# Fitting a helical minibinder to a Methanobrevibacter adenylyltransferase

One aspartate stands out on the target, a protein adenylyltransferase from Methanobrevibacter. It lies on a strand, and three basic side chains of the starting 94-residue minibinder converge on it.

Target: MIQVSPDEMEIIINIIQKHAKNCKVLIFGSRLKGNNKKFSDLDLAFICNEGLGLKRRINLDIKFEESDLPYKVDVVDYNEASKEFKKIIDEKNKKIWDNSG

Starting binder: MKVKKLTKKEKKFIRAKILWNKEQIKVLKKEFEKLVDLMEEAEEKIKEAEKNGKDAEKYRKKFEYYKEEYYLFYKYFNLLLKRIEKKEKILAAQ

Predicted starting complex, target first:
């Protein structure tokens, strides 16, 4: 279960679609479990065909920070995440967007 | 002000996010160095062109582009510092 409203999801997908072409995007972390604290961070992992890259990662994080979302969004480039961080992401996630292929 | 009690798994997750943010700061510091070098190079080319009576506009545009990137990266650097500080406070309160 994802604790993101339909209106919030629309904002999220709009930003992803505009700034992260050729990527698969996963929600992980506390909002996936359905009993997270109100206003806890939304954690997004980006898996992109040739990597997300520094500039796209920066633009995404800033665009989410500037958005009307009522919580912070943490953007992670999966390809650059440590082995341990990848294990955390892989353990439990849900795909919310895929235009990689 | 009540302290939220975190599970062992939640603490591990927060530490992983801190490490991720700190690694991005290291990357940004290297990028700042590159941008400074590029801006200095553009300034030198501006000086050379003006000394020789040539048009320096191409190099002025490069300088402004690198300067704009510098400010964008600086904005993000401050965002990462705030994220790290918040998460470190959460762990310290445990």
């Amino acid at each position: 279960m994802i604790q993101v409203s339909p209106d919030e999801m629309e904002i999220i997908i709009n930003i992803i679609q505009k700034h992260a072409k050729n990527c698969k995007v996963l929600i992980f972390g506390s909002r996936l479990k359905g009993n997270n604290k109100k206003f806890s961070d939304l954690d997004l992992a980006f898996i992109c065909n040739e990597g997300l890259g520094l500039k796209r990662r920066i633009n995404l994080d800033i665009k989410f920070e500037e958005s009307d979302l009522p919580y912070k969004v943490d953007v992670v480039d999966y390809n650059e995440a440590s082995k341990e961080f990848k294990k955390i992401i892989d353990e439990k996630n849900k795909k919310i967007w895929d235009n990689s292929g | 002000m009540k302290v939220k009690k975190l599970t062992k798994k939640e603490k591990k997750f927060i530490r992983a996010k801190i490490l991720w943010n700190k690694e991005q700061i290291k990357v940004l510091k290297k990028e700042f160095e590159k941008l400074v070098d590029l801006m200095e190079e553009a300034e030198e080319k501006i000086k050379e062109a003006e000394k020789n009576g040539k048009d320096a506009e191409k190099y002025r545009k490069k300088f402004e582009y690198y300067k704009e990137e510098y400010y964008l990266f600086y904005k993000y650097f401050n965002l990462l510092l705030k994220r790290i500080e918040k998460k470190e406070k959460i762990l310290a309160a445990q």

The structures and binding effects here are all computed predictions, and none is an experimental result.

That aspartate is target Asp74, and its partners are binder Lys17 on helix 1 and Arg83 and Lys87 on helix 2. Nearby, binder Trp20 nestles among target residues including Arg57, Val76 and Phe85, and hydrogen-bonds to the Val75 backbone. Each mutant is made from the best design so far, the incumbent.

## A16R

Binder Ala16, on helix 1, rests against target Phe85. The predicted effect of A16R on binding is a probable impairment. The arginine reaches target Glu84, Phe85 and Ile88 but forms no salt bridge, so it may be bringing an unpaired charge onto a largely nonpolar patch.

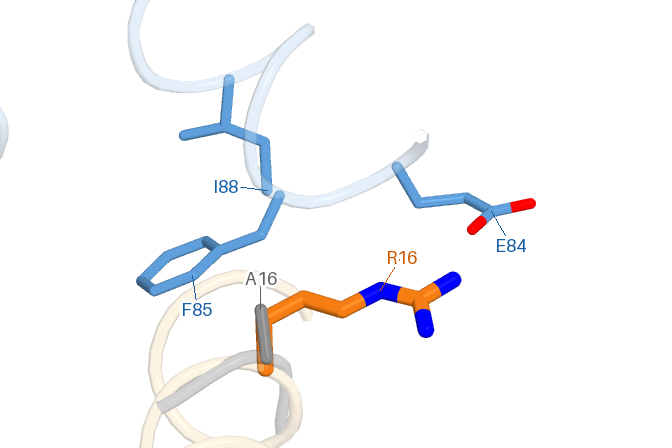
A16R beside target Glu84, Phe85 and Ile88, with the old side chain gray, the new one orange and target residues blue. Only one of the repeated predictions is pictured each time, with dashes for its possible hydrogen bonds; the text counts only contacts that most of the models share.

## F13Y

A turn earlier, binder Phe13 lies against target Phe28, Gly29, Asp43 and Ile88. Against the incumbent, F13Y is predicted to leave a poorer binder. Tyrosine keeps the nonpolar contacts and hydrogen-bonds to Asp43, but that bond perhaps fails to repay the cost of stripping water from both partners.

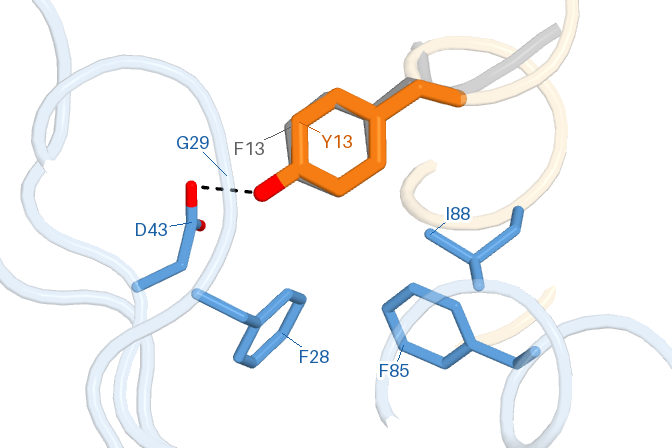
F13Y with target Phe28, Gly29, Asp43, Phe85 and Ile88.

## L28R

Binder Leu28, on helix 1, only grazes target Leu54 and Ile58. The binder bearing L28R is expected to stick far worse than the incumbent. It cannot be placed reliably on the target; plausibly a positive charge is unwelcome between those aliphatic residues and target Arg57.

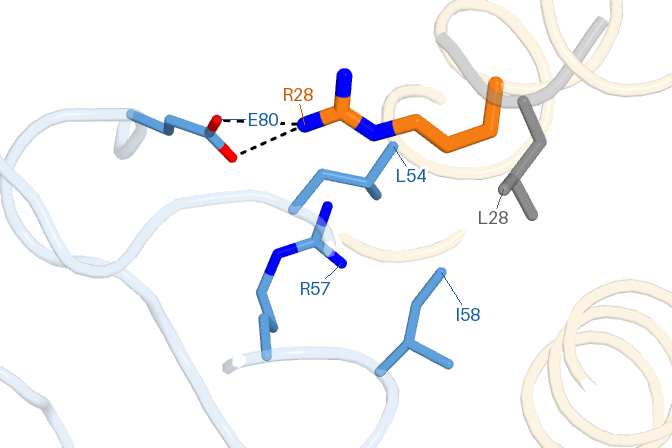
L28R with target Leu54, Arg57, Ile58 and Glu80.

## F73Y

From helix 2, binder Phe73 leans on the same target pair, Leu54 and Ile58. F73Y is modelled as a probable wash and is not kept. The ring retains Ile58 and loses Leu54, suggesting that the latter contact matters little.

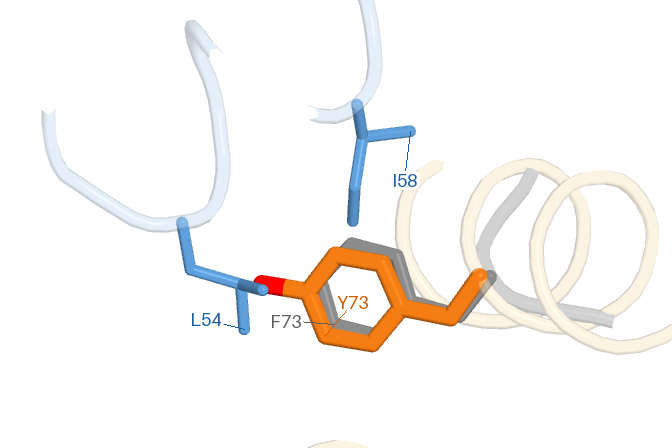
F73Y with target Leu54 and Ile58.

## K87Y

Binder Lys87, late in helix 2, forms salt bridges with target Asp41 and Asp74. K87Y is predicted to make a better binder, and this mutant becomes the incumbent.

Tyrosine hydrogen-bonds to both aspartates. Around it, binder Asn21 gains a hydrogen bond to target Asp74, binder Arg83 settles against that aspartate, and binder Lys86 pairs with target Asp41. Binder Lys4 and Phe73 let go of target Lys37 and Leu54, respectively. The benefit may come from the whole rearranged network, with less positive charge crowded around Asp74.

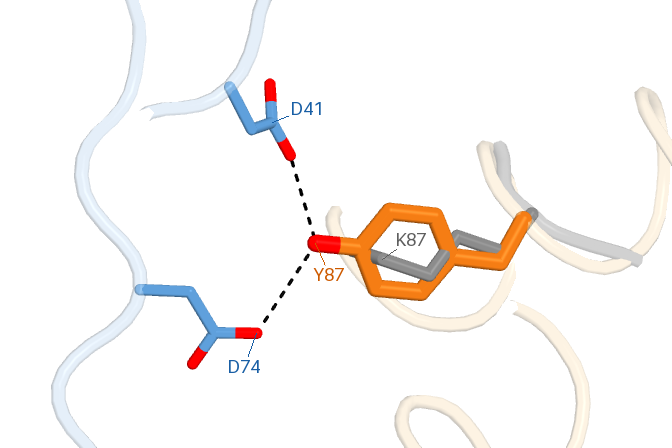
K87Y with target Asp41 and Asp74.

## K17A

Binder Lys17 now bridges target Asp41 and Asp43. With K17A, the binder is computed to hold on far more weakly than the incumbent. Alanine merely brushes target Phe85, and although binder Phe13 picks up that ring, binder Trp20 loses its hydrogen bond to target Val75. Removing the aspartates' charged partner is the likely cause.

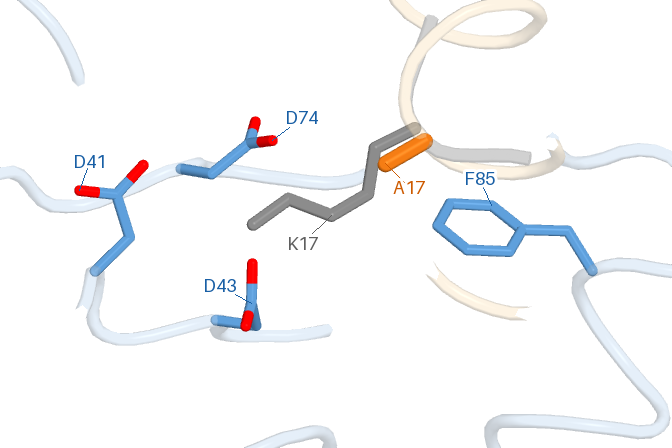
K17A with target Asp41, Asp43, Asp74 and Phe85.

## Y76D

Midway along helix 2, binder Tyr76 now hydrogen-bonds to target Arg57 and covers Ile58 and Asp61. The prediction for Y76D is a probable improvement, and K87Y/Y76D takes over as incumbent.

The aspartate keeps both packing contacts and forms a salt bridge with Arg57, which seems to outweigh having the like charge of Asp61 close by. Elsewhere, binder Leu28 closes onto target Ile58, while binder Lys17 gives up its bridge to target Asp41.

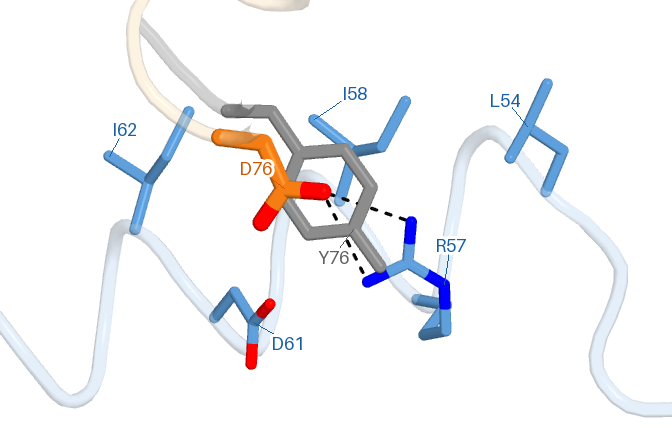
Y76D with target Leu54, Arg57, Ile58, Asp61 and Ile62.

## Y65F

Binder Tyr65, on helix 2, hardly reaches target Lys55. Y65F is predicted to leave binding essentially unchanged, so the incumbent stays. Phenylalanine makes the same glancing contact, implying that the hydroxyl contributes little. Binder Phe13 also slips off target Asp43 at no evident cost.

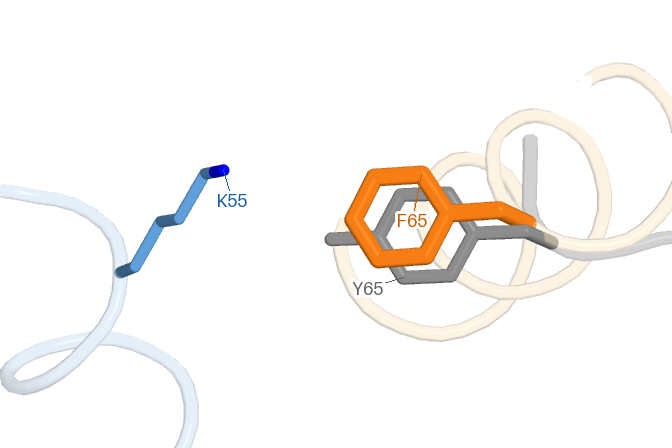
Y65F with target Lys55.

## R83Q

Binder Arg83 bridges target Asp61 and Asp74, lies against the latter, and hydrogen-bonds to the Val73 backbone. The R83Q mutant is expected to stick far worse than the incumbent. No trustworthy bound arrangement emerges, but a shorter, neutral glutamine presumably cannot hold both carboxylates.

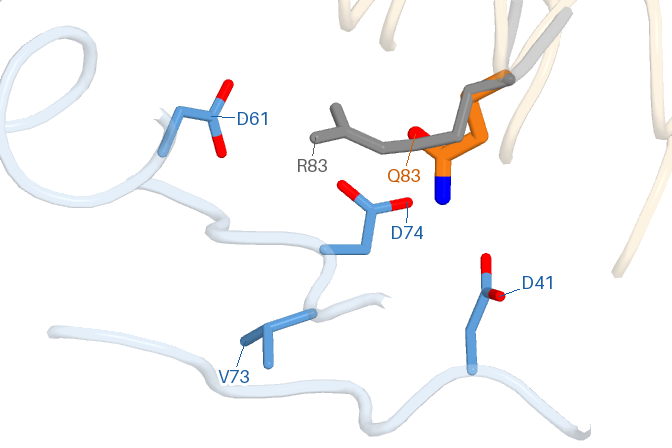
R83Q laid onto the earlier design's pose, with target Asp41, Asp61, Val73 and Asp74.

## R83L

Here leucine replaces the same arginine between target Asp61 and Asp74. R83L is modelled as a probable impairment, and a large one. The binder shifts, with the leucine scarcely meeting Asp74; binder Trp20 loses target Arg57, and binder Tyr87 loses its hydrogen bond to Asp74. Both substitutions point to a need for arginine's charge and reach.

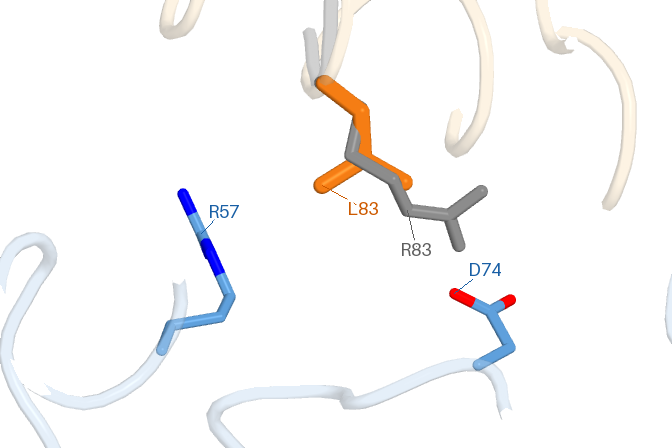
R83L with the old binder laid onto the new pose, beside target Arg57 and Asp74.

## E69N

Binder Glu69, on helix 2, forms a salt bridge with target Lys55. Against the incumbent, E69N is predicted to give an equivalent binder, and it is not adopted. Asparagine only skims the lysine, so the bridge may be worth little, as is common where water competes for the charges.

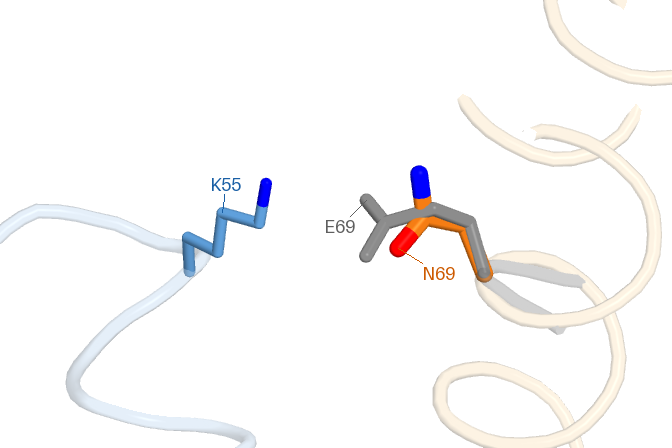
E69N with target Lys55.

## L80F

Binder Leu80, on helix 2, has only faint contact with target Arg57 and Asp61. Carrying L80F, the binder is computed to grip far less well than the incumbent.

The ring presses on Arg57, and binder Lys17 regains target Asp41. However, binder Trp20 and Asn21 lose their hydrogen bonds to target Val75 and Asp74, and binder Phe13 leaves target Asp43. The added bulk appears to disturb the seating of helix 1.

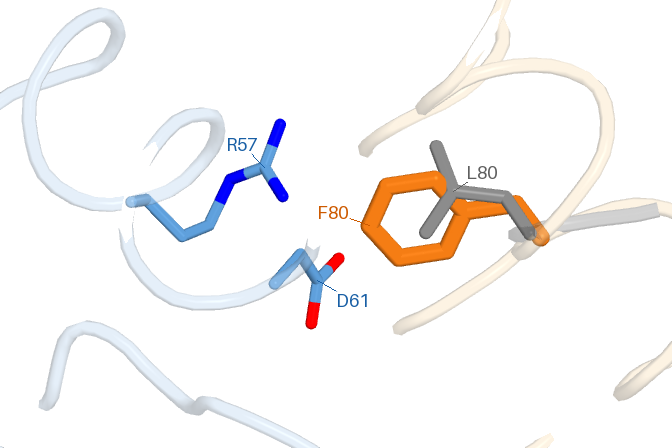
L80F with target Arg57 and Asp61.

## E69Q

This substitution turns binder Glu69, the partner of target Lys55, into an amide of the same length. E69Q comes out of the calculation as a probable wash, leaving the incumbent in place. Like asparagine, glutamine makes only marginal contact with Lys55, again suggesting a dispensable charge.

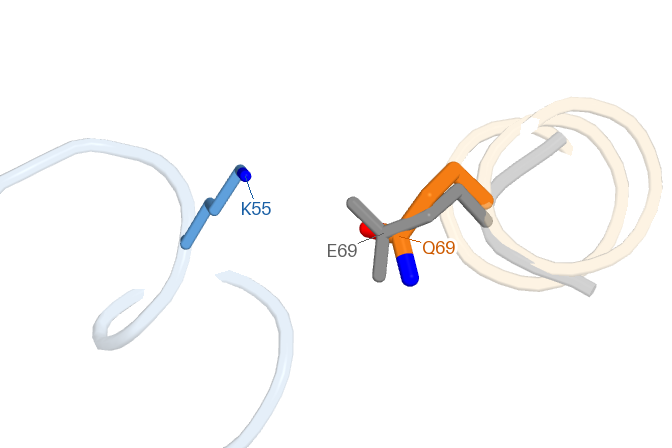
E69Q with target Lys55.

## L28K

In the incumbent, binder Leu28 sits against target Ile58. L28K is predicted to leave a much poorer binder. Lysine still meets Ile58 but brings its charge near target Arg57. Binder Phe73 recovers target Leu54, while binder Tyr87 loses its hydrogen bond to target Asp74. Repulsion in nonpolar surroundings would account for both this mutant and L28R.

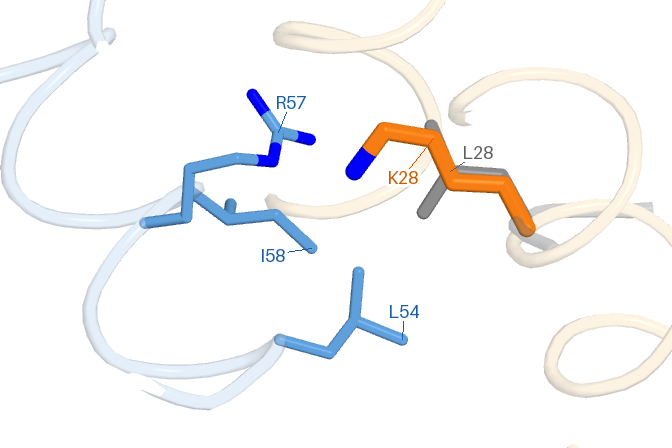
L28K with target Leu54, Arg57 and Ile58.

## L72W

Binder Leu72, on helix 2, now contacts target Ile62. The binder bearing L72W is expected to stick about as well as the incumbent, which is retained. Tryptophan keeps Ile62 and adds target Asn59, so there seems to be room for bulk but little reward for it.

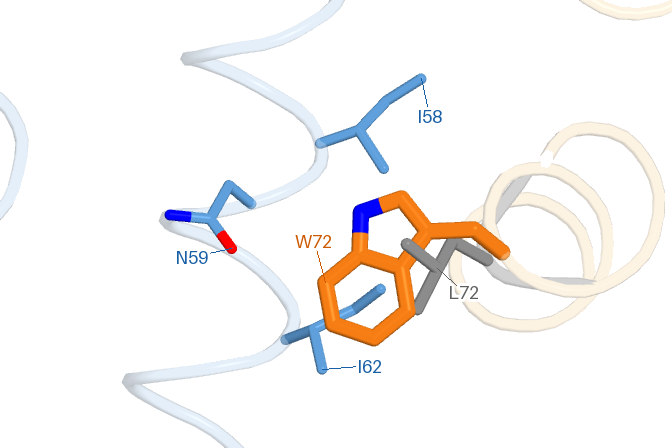
L72W with target Ile58, Asn59 and Ile62.

## K17N

At this stage binder Lys17 pairs with target Asp43 and runs alongside Phe85. The prediction for K17N is a probable impairment, and a severe one. The mutant's placement is too uncertain to read contacts from. As with alanine, the loss of a long, positive side chain is the likely explanation.

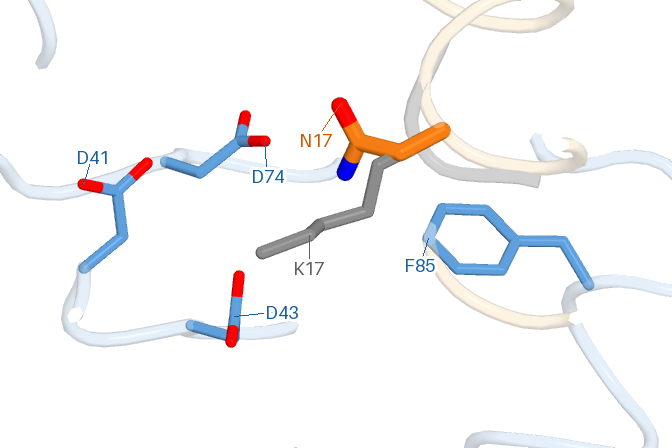
K17N laid onto the earlier design's pose, with target Asp41, Asp43, Asp74 and Phe85.

## K75E

Binder Lys75, on helix 2, lies across target Ile62 and forms a salt bridge with Glu66. Against the incumbent, K75E is predicted to give a far weaker binder. The model finds no dependable docking, but the reversed charge would presumably repel Glu66 and its acidic neighbours.

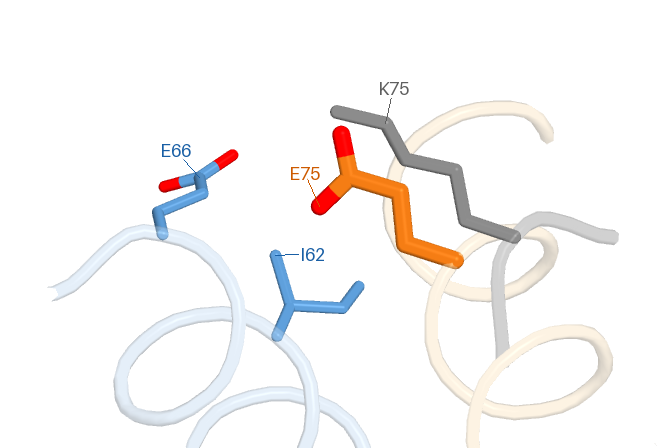
K75E laid onto the earlier design's pose, with target Ile62 and Glu66.

## K87Y/Y76D and the target's preferences

The best design overall is K87Y/Y76D, predicted to bind far better than the starting binder.

Final binder: MKVKKLTKKEKKFIRAKILWNKEQIKVLKKEFEKLVDLMEEAEEKIKEAEKNGKDAEKYRKKFEYYKEEYYLFYKDFNLLLKRIEKYEKILAAQ

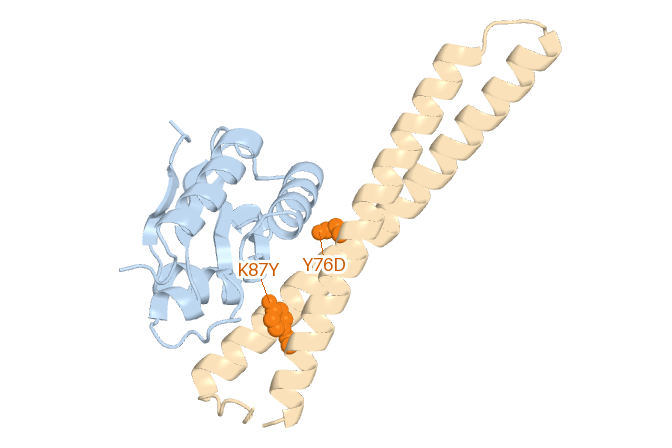
The final complex, with the target pale blue, the binder pale orange and the K87Y/Y76D side chains as orange spheres.

The predictions favor long, positive binder side chains facing the target's acids: Lys17 at Asp43, Arg83 between Asp61 and Asp74, and Lys75 at Glu66, although only charge reversal is tested there. Local partners seem to matter more than overall charge. Binder position 87 does better as a tyrosine hydrogen-bonding to target Asp41 and Asp74, and position 76 as an aspartate paired with target Arg57.

For packing, they favor binder Phe13 and a small Ala16 near target Phe85, a nonpolar Leu28 on target Ile58, and leucine over phenylalanine at position 80. Binder Trp20 looks central from its contacts but is never substituted. Binder positions 65, 69, 72 and 73 tolerate the changes tried without gaining from them.

On the binder, the predictions argue against shorter, neutral residues at 17 or 83, positive charge at 16 or 28, negative charge at 75, a hydroxyl on the ring at 13, and aromatic bulk at 80.